# An antibody Fv against a PrcB C-terminal domain

A methionine in a target loop sits where both antibody chains meet, touched on its side chain and its backbone. It belongs to a PrcB C-terminal domain-containing protein from Polaribacter.

Target sequence: MKTIIIFIFSIALLGCPKNVEGSFTNISKGNLFGNGSEGFIKENIVISSKSEWLLFLTKVDATNKVSKKFKKSINFSKETIVVAVDKVRNTGGFSIEIIEVLIEKNRLLIKVKSTAPKTFDMVTMAVMQPYHIIKIKNTNKKIKFLEQ

Starting Fv: VH: EVQLQESGPSLVKPSQTLSLTCSVTGDSITSDLWSWIRKFPGNKLEYMGYINDGGGTRYHPSLKSRISITRDTSKNQYYLQLNSVTTEDTATYYCASQRNLVWGAGTTVTVSS VL: DIVLTQSPATLSVTPGDSVSLSCRASQSIEMFLHWYQQKSHESPRLLIKYASQSVSGIPSRFSGSGSGTDFTLSINSVETEDFGMYFCQQAQQFPLTFGGGTKLEIK

Backbone model:
């Protein structure tokens, strides 16, 4: 159960509009092990229907069977799944994370951060592909991804 | 299809330097971690070290004082140099791709006077 | 260094038998274990990666299981072409290490 962290920042300002931080629920964050046999590239995926979700689950489980950990109830009439997939990495120690959802006037901005290991001294010598899966409330706004 | 082929001398005298070449086809030397592994008489295997996609190296602690792994990206080759060999360095030497888990055919090196 | 202990050292079977080969690690290596086959005068051939993942071109009679410290390679209905050496390799921690091997031979 994740606590929503609300960052309250009081700023005296010139009347510029402020973005509103949206909430999201973590579904799963982890790695696919192997040389990318599931067929994902570095990509961000929006899943807005049960049929898209079932197709994604079949693909993600082709070799790693990771979806057992996902098994949260998803109501696609109210909820949307967002996935960030990193490129295939030659070692452990990398991660990818959806760190922020911002509600703007005309779009929903989703910030994605990729992290490399500080040093390679203590990383696992395994090929892996990092991912992060969240759910958000449905939106009529255009979804835009920002890579950091 | 990634393919690796070792080449070098089959006989080296004690105290000399063993030098081996791995020729890589089907992939760029800069896209993987490239390993040297040896198999002793009696079928024991030792992971000697690697060179990564950026040219950085890491070596087995027992070999660190006498091993060097280098590469030539223009030839798509990487190399093993093992200094001050003894008869205990007699082995079959393999190059290998860490990403693809593919090995070369191996080259047998005998260290003998 | 992480020690991998393979058992049995030799396994004598008749074609058609089903067998299991064991690899045990001295500490947890999660699922970061690979299985190889090596026949005389050949390069090692990858059979199973990451404990249980299939490899393209490898017969489905080969399967892997386990995680943590205890790992198994299973061969359903051994064929004459399967005789040879089998070894495991861990990829959790540098230096990478190998098991001592299991020889699969015809009875």
């Amino acid at each position: 159960m994740k606590t929503i962290i609300i960052f309250i920042f009081s700023i005296a300002l010139l009347g510029c509009p402020k973005n509103v931080e949206g909430s999201f629920t973590n579904i799963s964050k982890g790695n696919l092990f192997g040389n990318g046999s599931e067929g994902f590239i570095k990509e961000n995926i929006v899943i807005s229907s049960k049929s898209e979700w079932l197709l994604f689950l079949t693909k993600v489980d082709a070799t790693n069977k990771v979806s057992k950990k996902f098994k949260k109830s998803i109501n696609f009439s109210k909820e949307t799944i967002v996935v960030a997939v990193d490129k295939v990495r030659n070692t452990g120690g990398f991660s990818i994370e959806i760190i922020e959802v911002l509600i703007e006037k005309n779009r929903l901005l989703i910030k994605v951060k990729s992290t490399a290991p500080k040093t390679f001294d203590m990383v696992t010598m395994a090929v892996m592909q990092p991912y992060h899966i969240i759910k958000i409330k449905n939106t009529n706004k255009k979804i835009k991804f920002l890579e950091q | 299809e990634v393919q690796l082929q070792e080449s070098g001398p089959s006989l080296v005298k004690p105290s000399q330097t063993l030098s081996l070449t791995c020729s890589v086809t089907g992939d760029s030397i800069t896209s993987d971690l490239w390993s040297w592994i040896r198999k002793f008489p009696g079928n024991k295997l030792e992971y000697m070290g690697y060179i990564n996609d950026g040219g950085g190296t890491r070596y087995h602690p027992s070999l660190k004082s006498r091993i060097s792994i280098t590469r030539d990206t223009s030839k798509n080759q990487y190399y093993l140099q093992l200094n001050s060999v003894t008869t205990e360095d007699t082995a079959t030497y393999y190059c290998a791709s860490q990403r693809n888990l593919v090995w070369g055919a191996g080259t047998t090196v005998t260290v003998s006077s | 260094d992480i020690v991998l202990t393979q058992s049995p050292a030799t396994l004598s079977v008749t074609p058609g038998d089903s067998v299991s080969l064991s690899c045990r690690a001295s500490q947890s290596i999660e699922m970061f274990l690979h299985w190889y086959q090596q026949k005389s005068h050949e390069s090692p051939r990858l059979l199973i990666k990451y404990a249980s993942q299939s490899v393209s071109g490898i017969p489905s009679r080969f399967s892997g299981s386990g995680s943590g410290t205890d790992f198994t390679l299973s061969i359903n209905s051994v064929e004459t072409e399967d005789f040879g050496m089998y070894f495991c390799q861990q990829a959790q921690q540098f230096p990478l290490t190998f098991g001592g091997g299991t020889k699969l031979e015809i009875k």

All structures here are modeled, and the effects on binding are estimates that no experiment has tested. Numbering runs sequentially along each chain, without an antibody scheme. Binder residues are marked heavy or light, and the rest belong to the target.

At the start, that methionine, Met125, lies against heavy Tyr50 and light Leu96, while heavy Gln98 and light Ala91 hydrogen-bond to its backbone. The light chain also covers Phe33, on a target strand, and the heavy chain reaches loop residues Asn90 and Asp121.

## The light chain around Phe33 and Asn35

Light Lys49, in the framework, hydrogen-bonds to Asn35. Does mutating light lysine 49 to alanine impair binding?

Prediction: No, binding improves greatly, and this mutant becomes the running best. The alanine makes no steady contact, but heavy Arg99 now rests on Asn35 and bonds to the Val88 backbone, while heavy Gln98 bonds to the Asn90 backbone. Heavy Leu33 leaves Asn90, and light Gln92 lets go of Thr124. Removing the long, charged lysine may make room for the arginine.

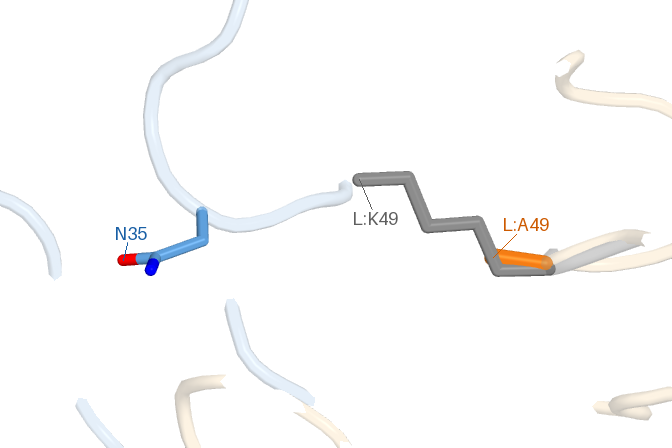
Light lysine 49 to alanine beside Asn35, with the old side chain gray, the new one orange and the target's residues blue. Here and below, any dashes link polar atoms that lie close in one sampled model; a bond that most other predictions lack is treated as absent in the text.

Light Phe32, in CDR-L1, touches Phe33, Thr124, Ala126 and Met128. Is binding up, down or flat after light phenylalanine 32 to leucine?

Prediction: Down. Leucine keeps the other partners but misses Met128, and heavy Gln98 loses its Asn90 bond and Met125 packing. The broad ring probably spans this patch better.

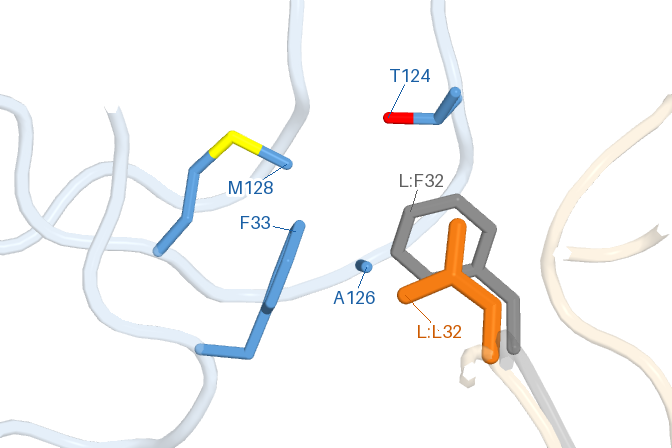
Light phenylalanine 32 to leucine, with Phe33, Thr124, Ala126 and Met128.

## Between Asn90 and Met125

In the running best, heavy Leu33 of CDR-H1 leans on Met125. A quick check on heavy leucine 33 to serine: gain, loss or wash?

Prediction: Loss. Serine only grazes Asn90, and heavy Gln98 also stops packing against Met125. A small polar group likely leaves the greasy methionine poorly covered.

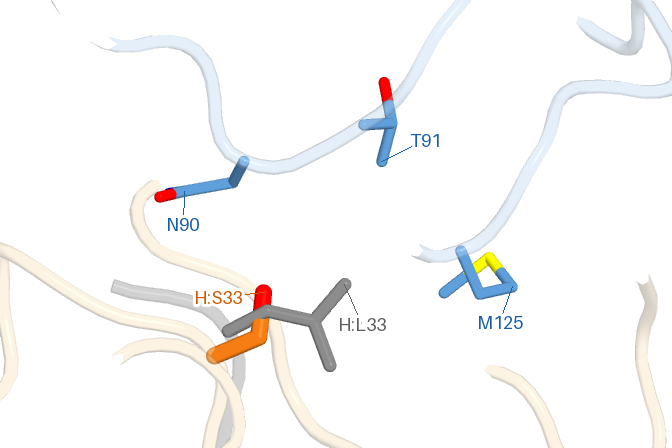
Heavy leucine 33 to serine, with Asn90, Thr91 and Met125.

While heavy Leu33 touches Met125, heavy Arg99 in CDR-H3 lies against Asn35 and Val88 and bonds to Asn90 and the Val88 backbone. Is heavy leucine 33 to alanine, together with heavy arginine 99 to serine, bad news for binding?

Prediction: Yes, binding suffers greatly. The model cannot place this mutant with confidence, so its contacts are unknown. Shortening two interface side chains plausibly removes too much support, but the blame cannot be divided between them.

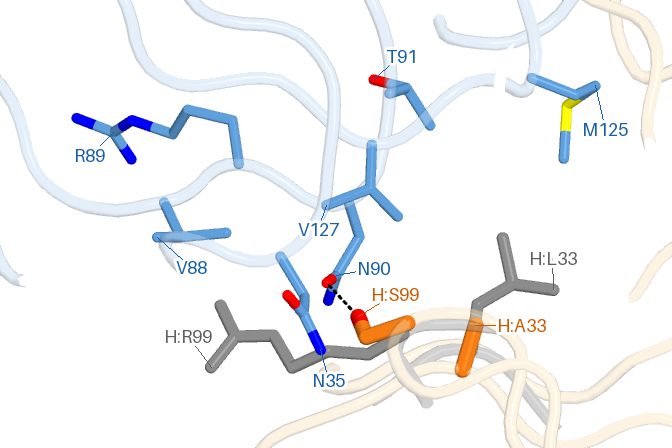
Heavy leucine 33 to alanine and heavy arginine 99 to serine, near Asn35, Val88, Asn90 and Met125.

## CDR-L3 and CDR-L1

Light Ala91, in CDR-L3, pairs backbone to backbone with Met125. Does light alanine 91 to asparagine make a stronger or weaker binder than the running best?

Prediction: Weaker. Asparagine keeps the pairing and adds packing on Met125 and Ala126, and heavy Leu33 reaches Asn90. Heavy Arg99, however, loses its bond to the Val88 backbone. That may contribute, though the contacts do not clearly explain the result.

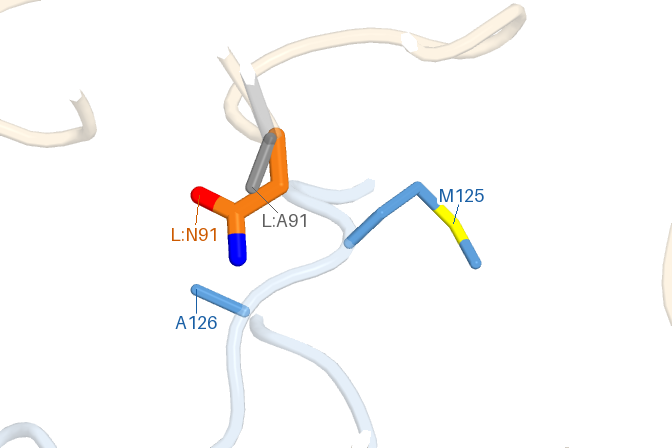
Light alanine 91 to asparagine, with Met125 and Ala126.

Light Met31, in CDR-L1, rests on Phe33. Does light methionine 31 to isoleucine impair binding?

Prediction: No, binding is about the same, and the running best stands. Isoleucine also rests on Phe33, and light Gln92 regains its Thr124 bond. Either hydrophobic side chain seems adequate against the ring.

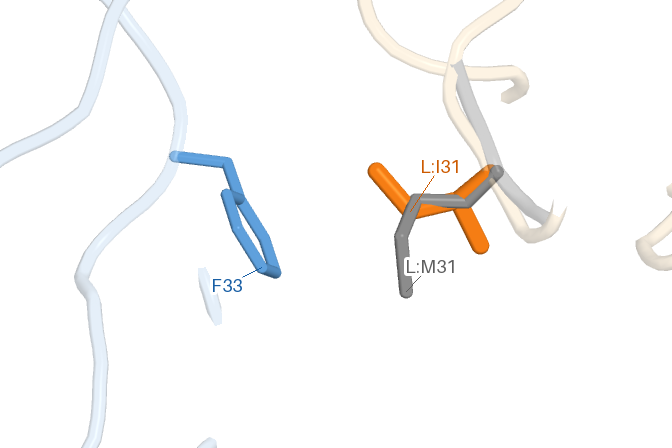
Light methionine 31 to isoleucine, beside Phe33.

## The side chains surrounding Met125

Return to heavy Leu33 and its contact with Met125. Up, down or flat: where does binding go after heavy leucine 33 to tyrosine?

Prediction: Up, and the tyrosine is carried forward. It packs against Asn90 and Thr91 as well as Met125. Heavy Asp53 gains a bond to Asn90 and light Gln92 one to Thr124, although heavy Arg99 releases Val88. The larger ring appears to bridge the two target loops.

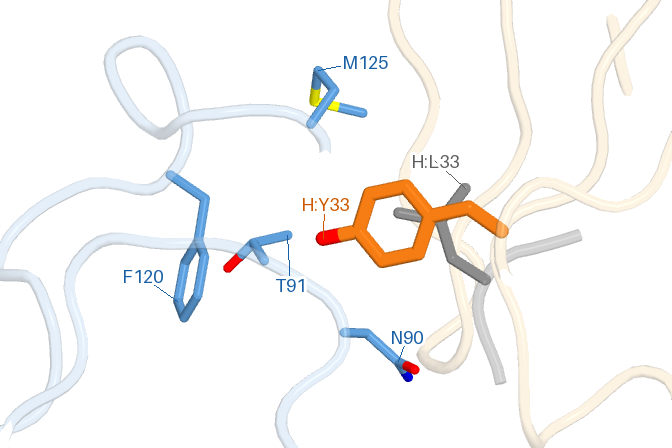
Heavy leucine 33 to tyrosine, with Asn90, Thr91, Phe120 and Met125.

Light Ala91 still holds Met125 through its backbone. Is light alanine 91 to glutamine a gain, a loss or a wash?

Prediction: A wash, so the running best is unchanged. Glutamine packs on Met125 and Ala126 and bonds to both backbones. Light Gln92 also pairs with the Met125 backbone, and heavy Arg99 touches Val88 again. Perhaps these additions only repay the cost of stripping water from an amide.

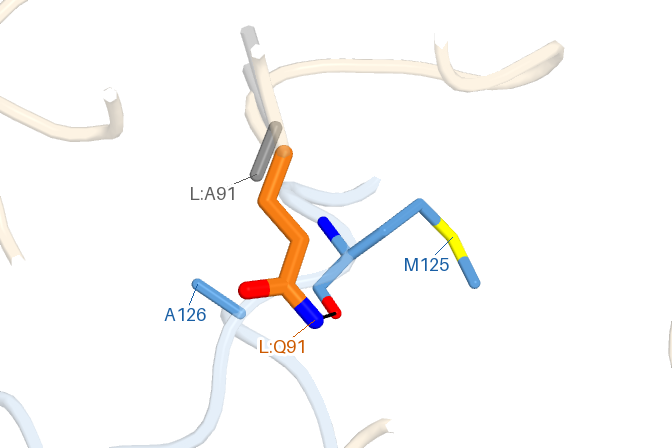
Light alanine 91 to glutamine, with Met125 and Ala126.

Heavy Asn52, in CDR-H2, has no lasting contact with the target. Frankly, is heavy asparagine 52 to tryptophan bad news?

Prediction: Yes, binding suffers. Tryptophan reaches Phe120 and no contact is lost, so the contacts leave the decline unexplained. A new aromatic pairing does not guarantee a benefit.

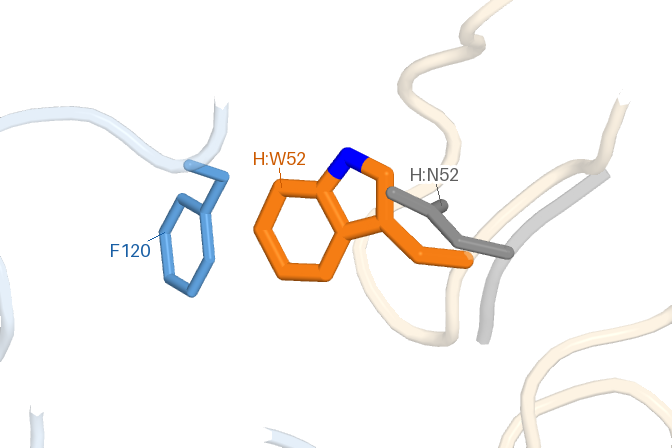
Heavy asparagine 52 to tryptophan, beside Phe120.

Heavy Tyr33 spans Asn90, Thr91 and Met125. Is the heavy tyrosine 33 to glutamine mutant stronger or weaker than the running best?

Prediction: Weaker. Glutamine retains only Asn90. Heavy Gln98 gains a bond to the Met125 backbone and heavy Arg99 touches Val88, but these apparently cannot replace the ring's coverage of Thr91 and Met125.

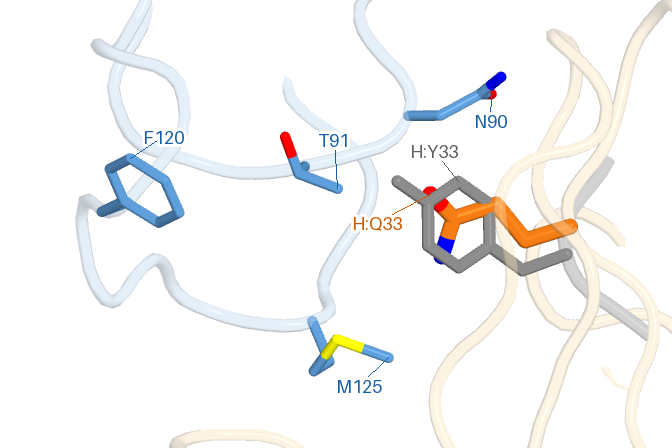
Heavy tyrosine 33 to glutamine, with Asn90, Thr91, Phe120 and Met125.

Heavy Tyr50, in CDR-H2, also presses on Met125. Does heavy tyrosine 50 to threonine impair binding?

Prediction: Yes, severely. Threonine scarcely reaches the methionine, and a new contact between light Phe94 and Met125 does not compensate. Aromatic rings pack well against methionine's polarizable sulfur, and this one probably forms an important wall around the side chain.

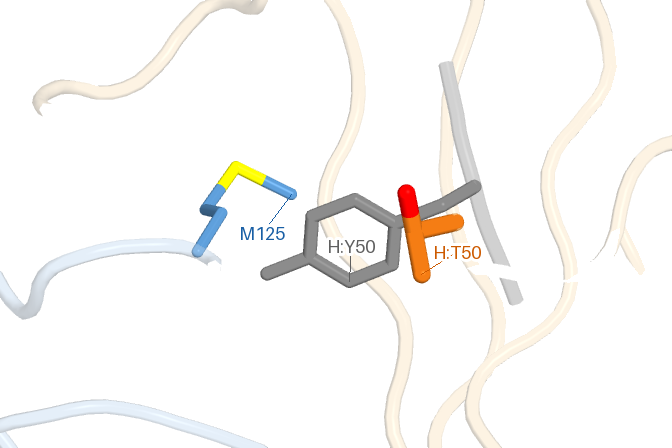
Heavy tyrosine 50 to threonine, beside Met125.

Heavy Gln98, in CDR-H3, currently lies against Met125. Is binding up, down or flat after heavy glutamine 98 to histidine?

Prediction: Up, giving a new running best. Histidine touches Met125 and Val127 and bonds to the Asn90 backbone. Next door, heavy Arg99 packs on Val88 and Asn90 and recovers its Val88 backbone bond. A compact ring that also hydrogen-bonds seems suited to this mix of nonpolar side chains and exposed backbone.

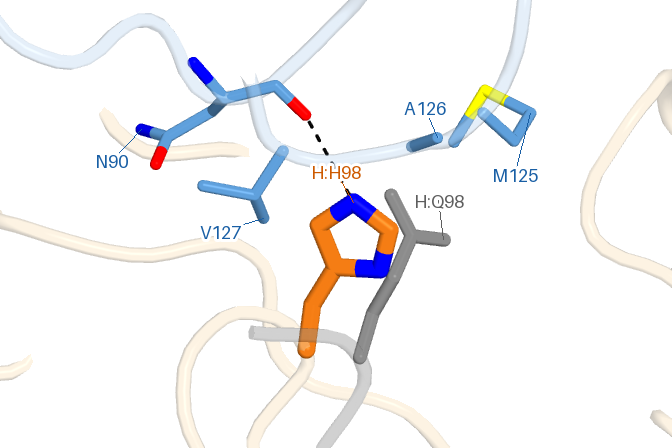
Heavy glutamine 98 to histidine, with Asn90, Met125, Ala126 and Val127.

## The central loop and its flanks

Light Met31 touches Phe33, and light Ala91 pairs with the Met125 backbone. Take light methionine 31 to valine together with light alanine 91 to glutamine: gain, loss or wash?

Prediction: Gain, and both mutations are kept. Valine stays on Phe33, while glutamine packs on Met125 and Ala126 and pairs with both backbones. Heavy His98 adds a bond to the Met125 backbone, and heavy Arg99 stops packing on Asn90. Glutamine alone is neutral in the earlier background, so the benefit could come from the valine, the pair, or the presence of heavy His98.

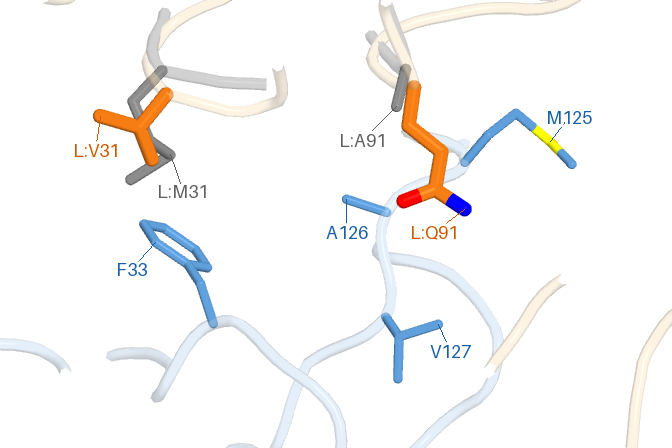
Light methionine 31 to valine and light alanine 91 to glutamine, with Phe33, Met125, Ala126 and Val127.

Heavy Tyr33 still covers Asn90, Thr91 and Met125. Is heavy tyrosine 33 to asparagine bad news for binding?

Prediction: Yes, binding falls. Asparagine touches and bonds to Asn90, and heavy His98 and heavy Arg99 pack there too, but heavy Ser31 and heavy Asp53 lose their bonds to it. Like serine and glutamine here, asparagine gives up Met125, which is the likely common cause.

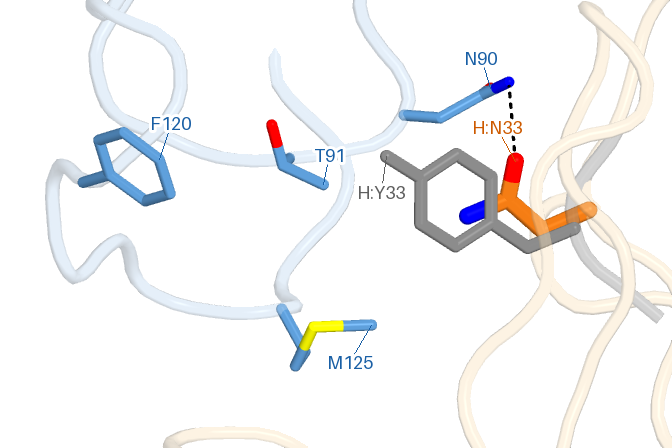
Heavy tyrosine 33 to asparagine, with Asn90, Thr91, Phe120 and Met125.

Light Tyr50, in CDR-L2, lies over Phe33 and Gly34 and bonds to the Val127 backbone. Does light tyrosine 50 to glutamine give a stronger or weaker binder?

Prediction: Weaker. Glutamine keeps the packing but not the bond. Light Phe32 also loses Met128, and light Gln53 its bond to Asn64. The rigid ring may both position its hydroxyl and brace its neighbors.

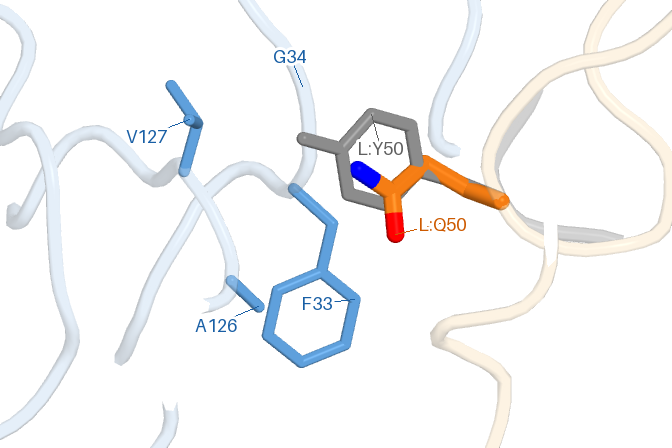
Light tyrosine 50 to glutamine, with Phe33, Gly34, Ala126 and Val127.

Heavy Asp32, in CDR-H1, just brushes Asn90, while light Gln91 packs and pairs with Met125 and Ala126. Does heavy aspartate 32 to arginine, combined with light glutamine 91 to tryptophan, impair binding?

Prediction: Yes, greatly. Arginine likewise only brushes Asn90. Tryptophan keeps the backbone pairing and adds a backbone bond to Thr124, but cedes its Ala126 packing to light Tyr50. Heavy Ser31 and heavy Asp53 lose their Asn90 bonds, and heavy Arg99 its Val88 bond. The charge reversal, the added bulk or both could be responsible.

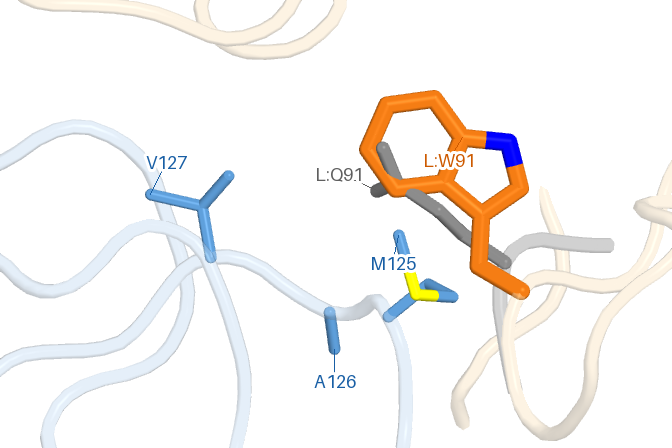
Light glutamine 91 to tryptophan, with Met125, Ala126 and Val127.

Now consider heavy Asp32 alone, at the fringe of Asn90. Up, down or flat after heavy aspartate 32 to proline?

Prediction: Sharply down. Proline packs on Asn90, and new bonds run from heavy Tyr33 to the Asn90 backbone and from light Gln91 to the Met125 backbone. Yet heavy Ser31 and heavy His98 lose their Asn90 bonds, and heavy Tyr33 leaves Thr91. Proline's constrained backbone probably reshapes CDR-H1.

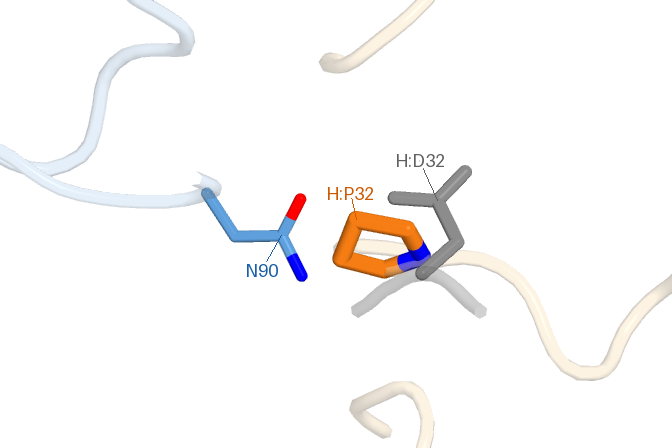
Heavy aspartate 32 to proline, beside Asn90.

## The whole interface

The best design overall carries heavy Tyr33, heavy His98, light Val31, light Ala49 and light Gln91. It is predicted to bind far better than the starting Fv, and its interface is modeled with confidence.

Final Fv: VH: EVQLQESGPSLVKPSQTLSLTCSVTGDSITSDYWSWIRKFPGNKLEYMGYINDGGGTRYHPSLKSRISITRDTSKNQYYLQLNSVTTEDTATYYCASHRNLVWGAGTTVTVSS VL: DIVLTQSPATLSVTPGDSVSLSCRASQSIEVFLHWYQQKSHESPRLLIAYASQSVSGIPSRFSGSGSGTDFTLSINSVETEDFGMYFCQQQQQFPLTFGGGTKLEIK

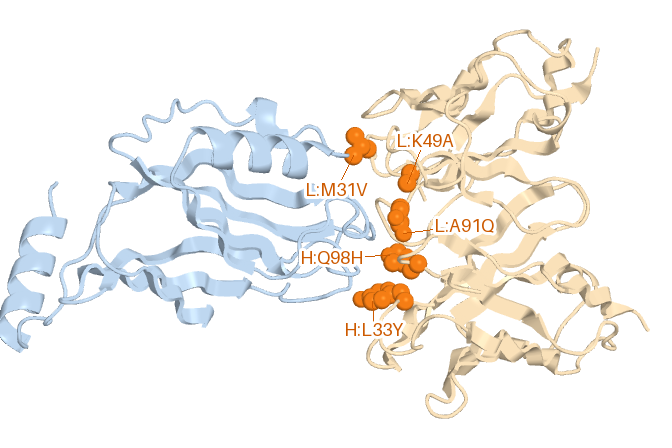
The final complex, with the target pale blue, the binder pale orange and the side chains that differ from the start as orange spheres.

So what does this target want? The predictions favor enclosing Met125 with rings at heavy 33, 50 and 98, alongside light Leu96, while light 91 and 92 pair with its backbone. Tyrosine at heavy 33 and histidine at heavy 98 also reach Asn90, which takes further hydrogen bonds from heavy Ser31, heavy Asp53 and heavy Arg99.

Around Phe33, they favor aromatics at light 32 and 50 and accept several hydrophobic side chains at light 31. Alanine is preferred to lysine at light 49, apparently leaving Asn35 to heavy Arg99. Light 91 accepts alanine or glutamine, but asparagine fares worse.

They argue against small or polar replacements for the tyrosines around Met125, against tryptophan at heavy 52, and against shortening heavy 33 and 99 together. They also favor leaving heavy Asp32 alone despite its slight contact, avoiding both proline there and arginine paired with tryptophan at light 91.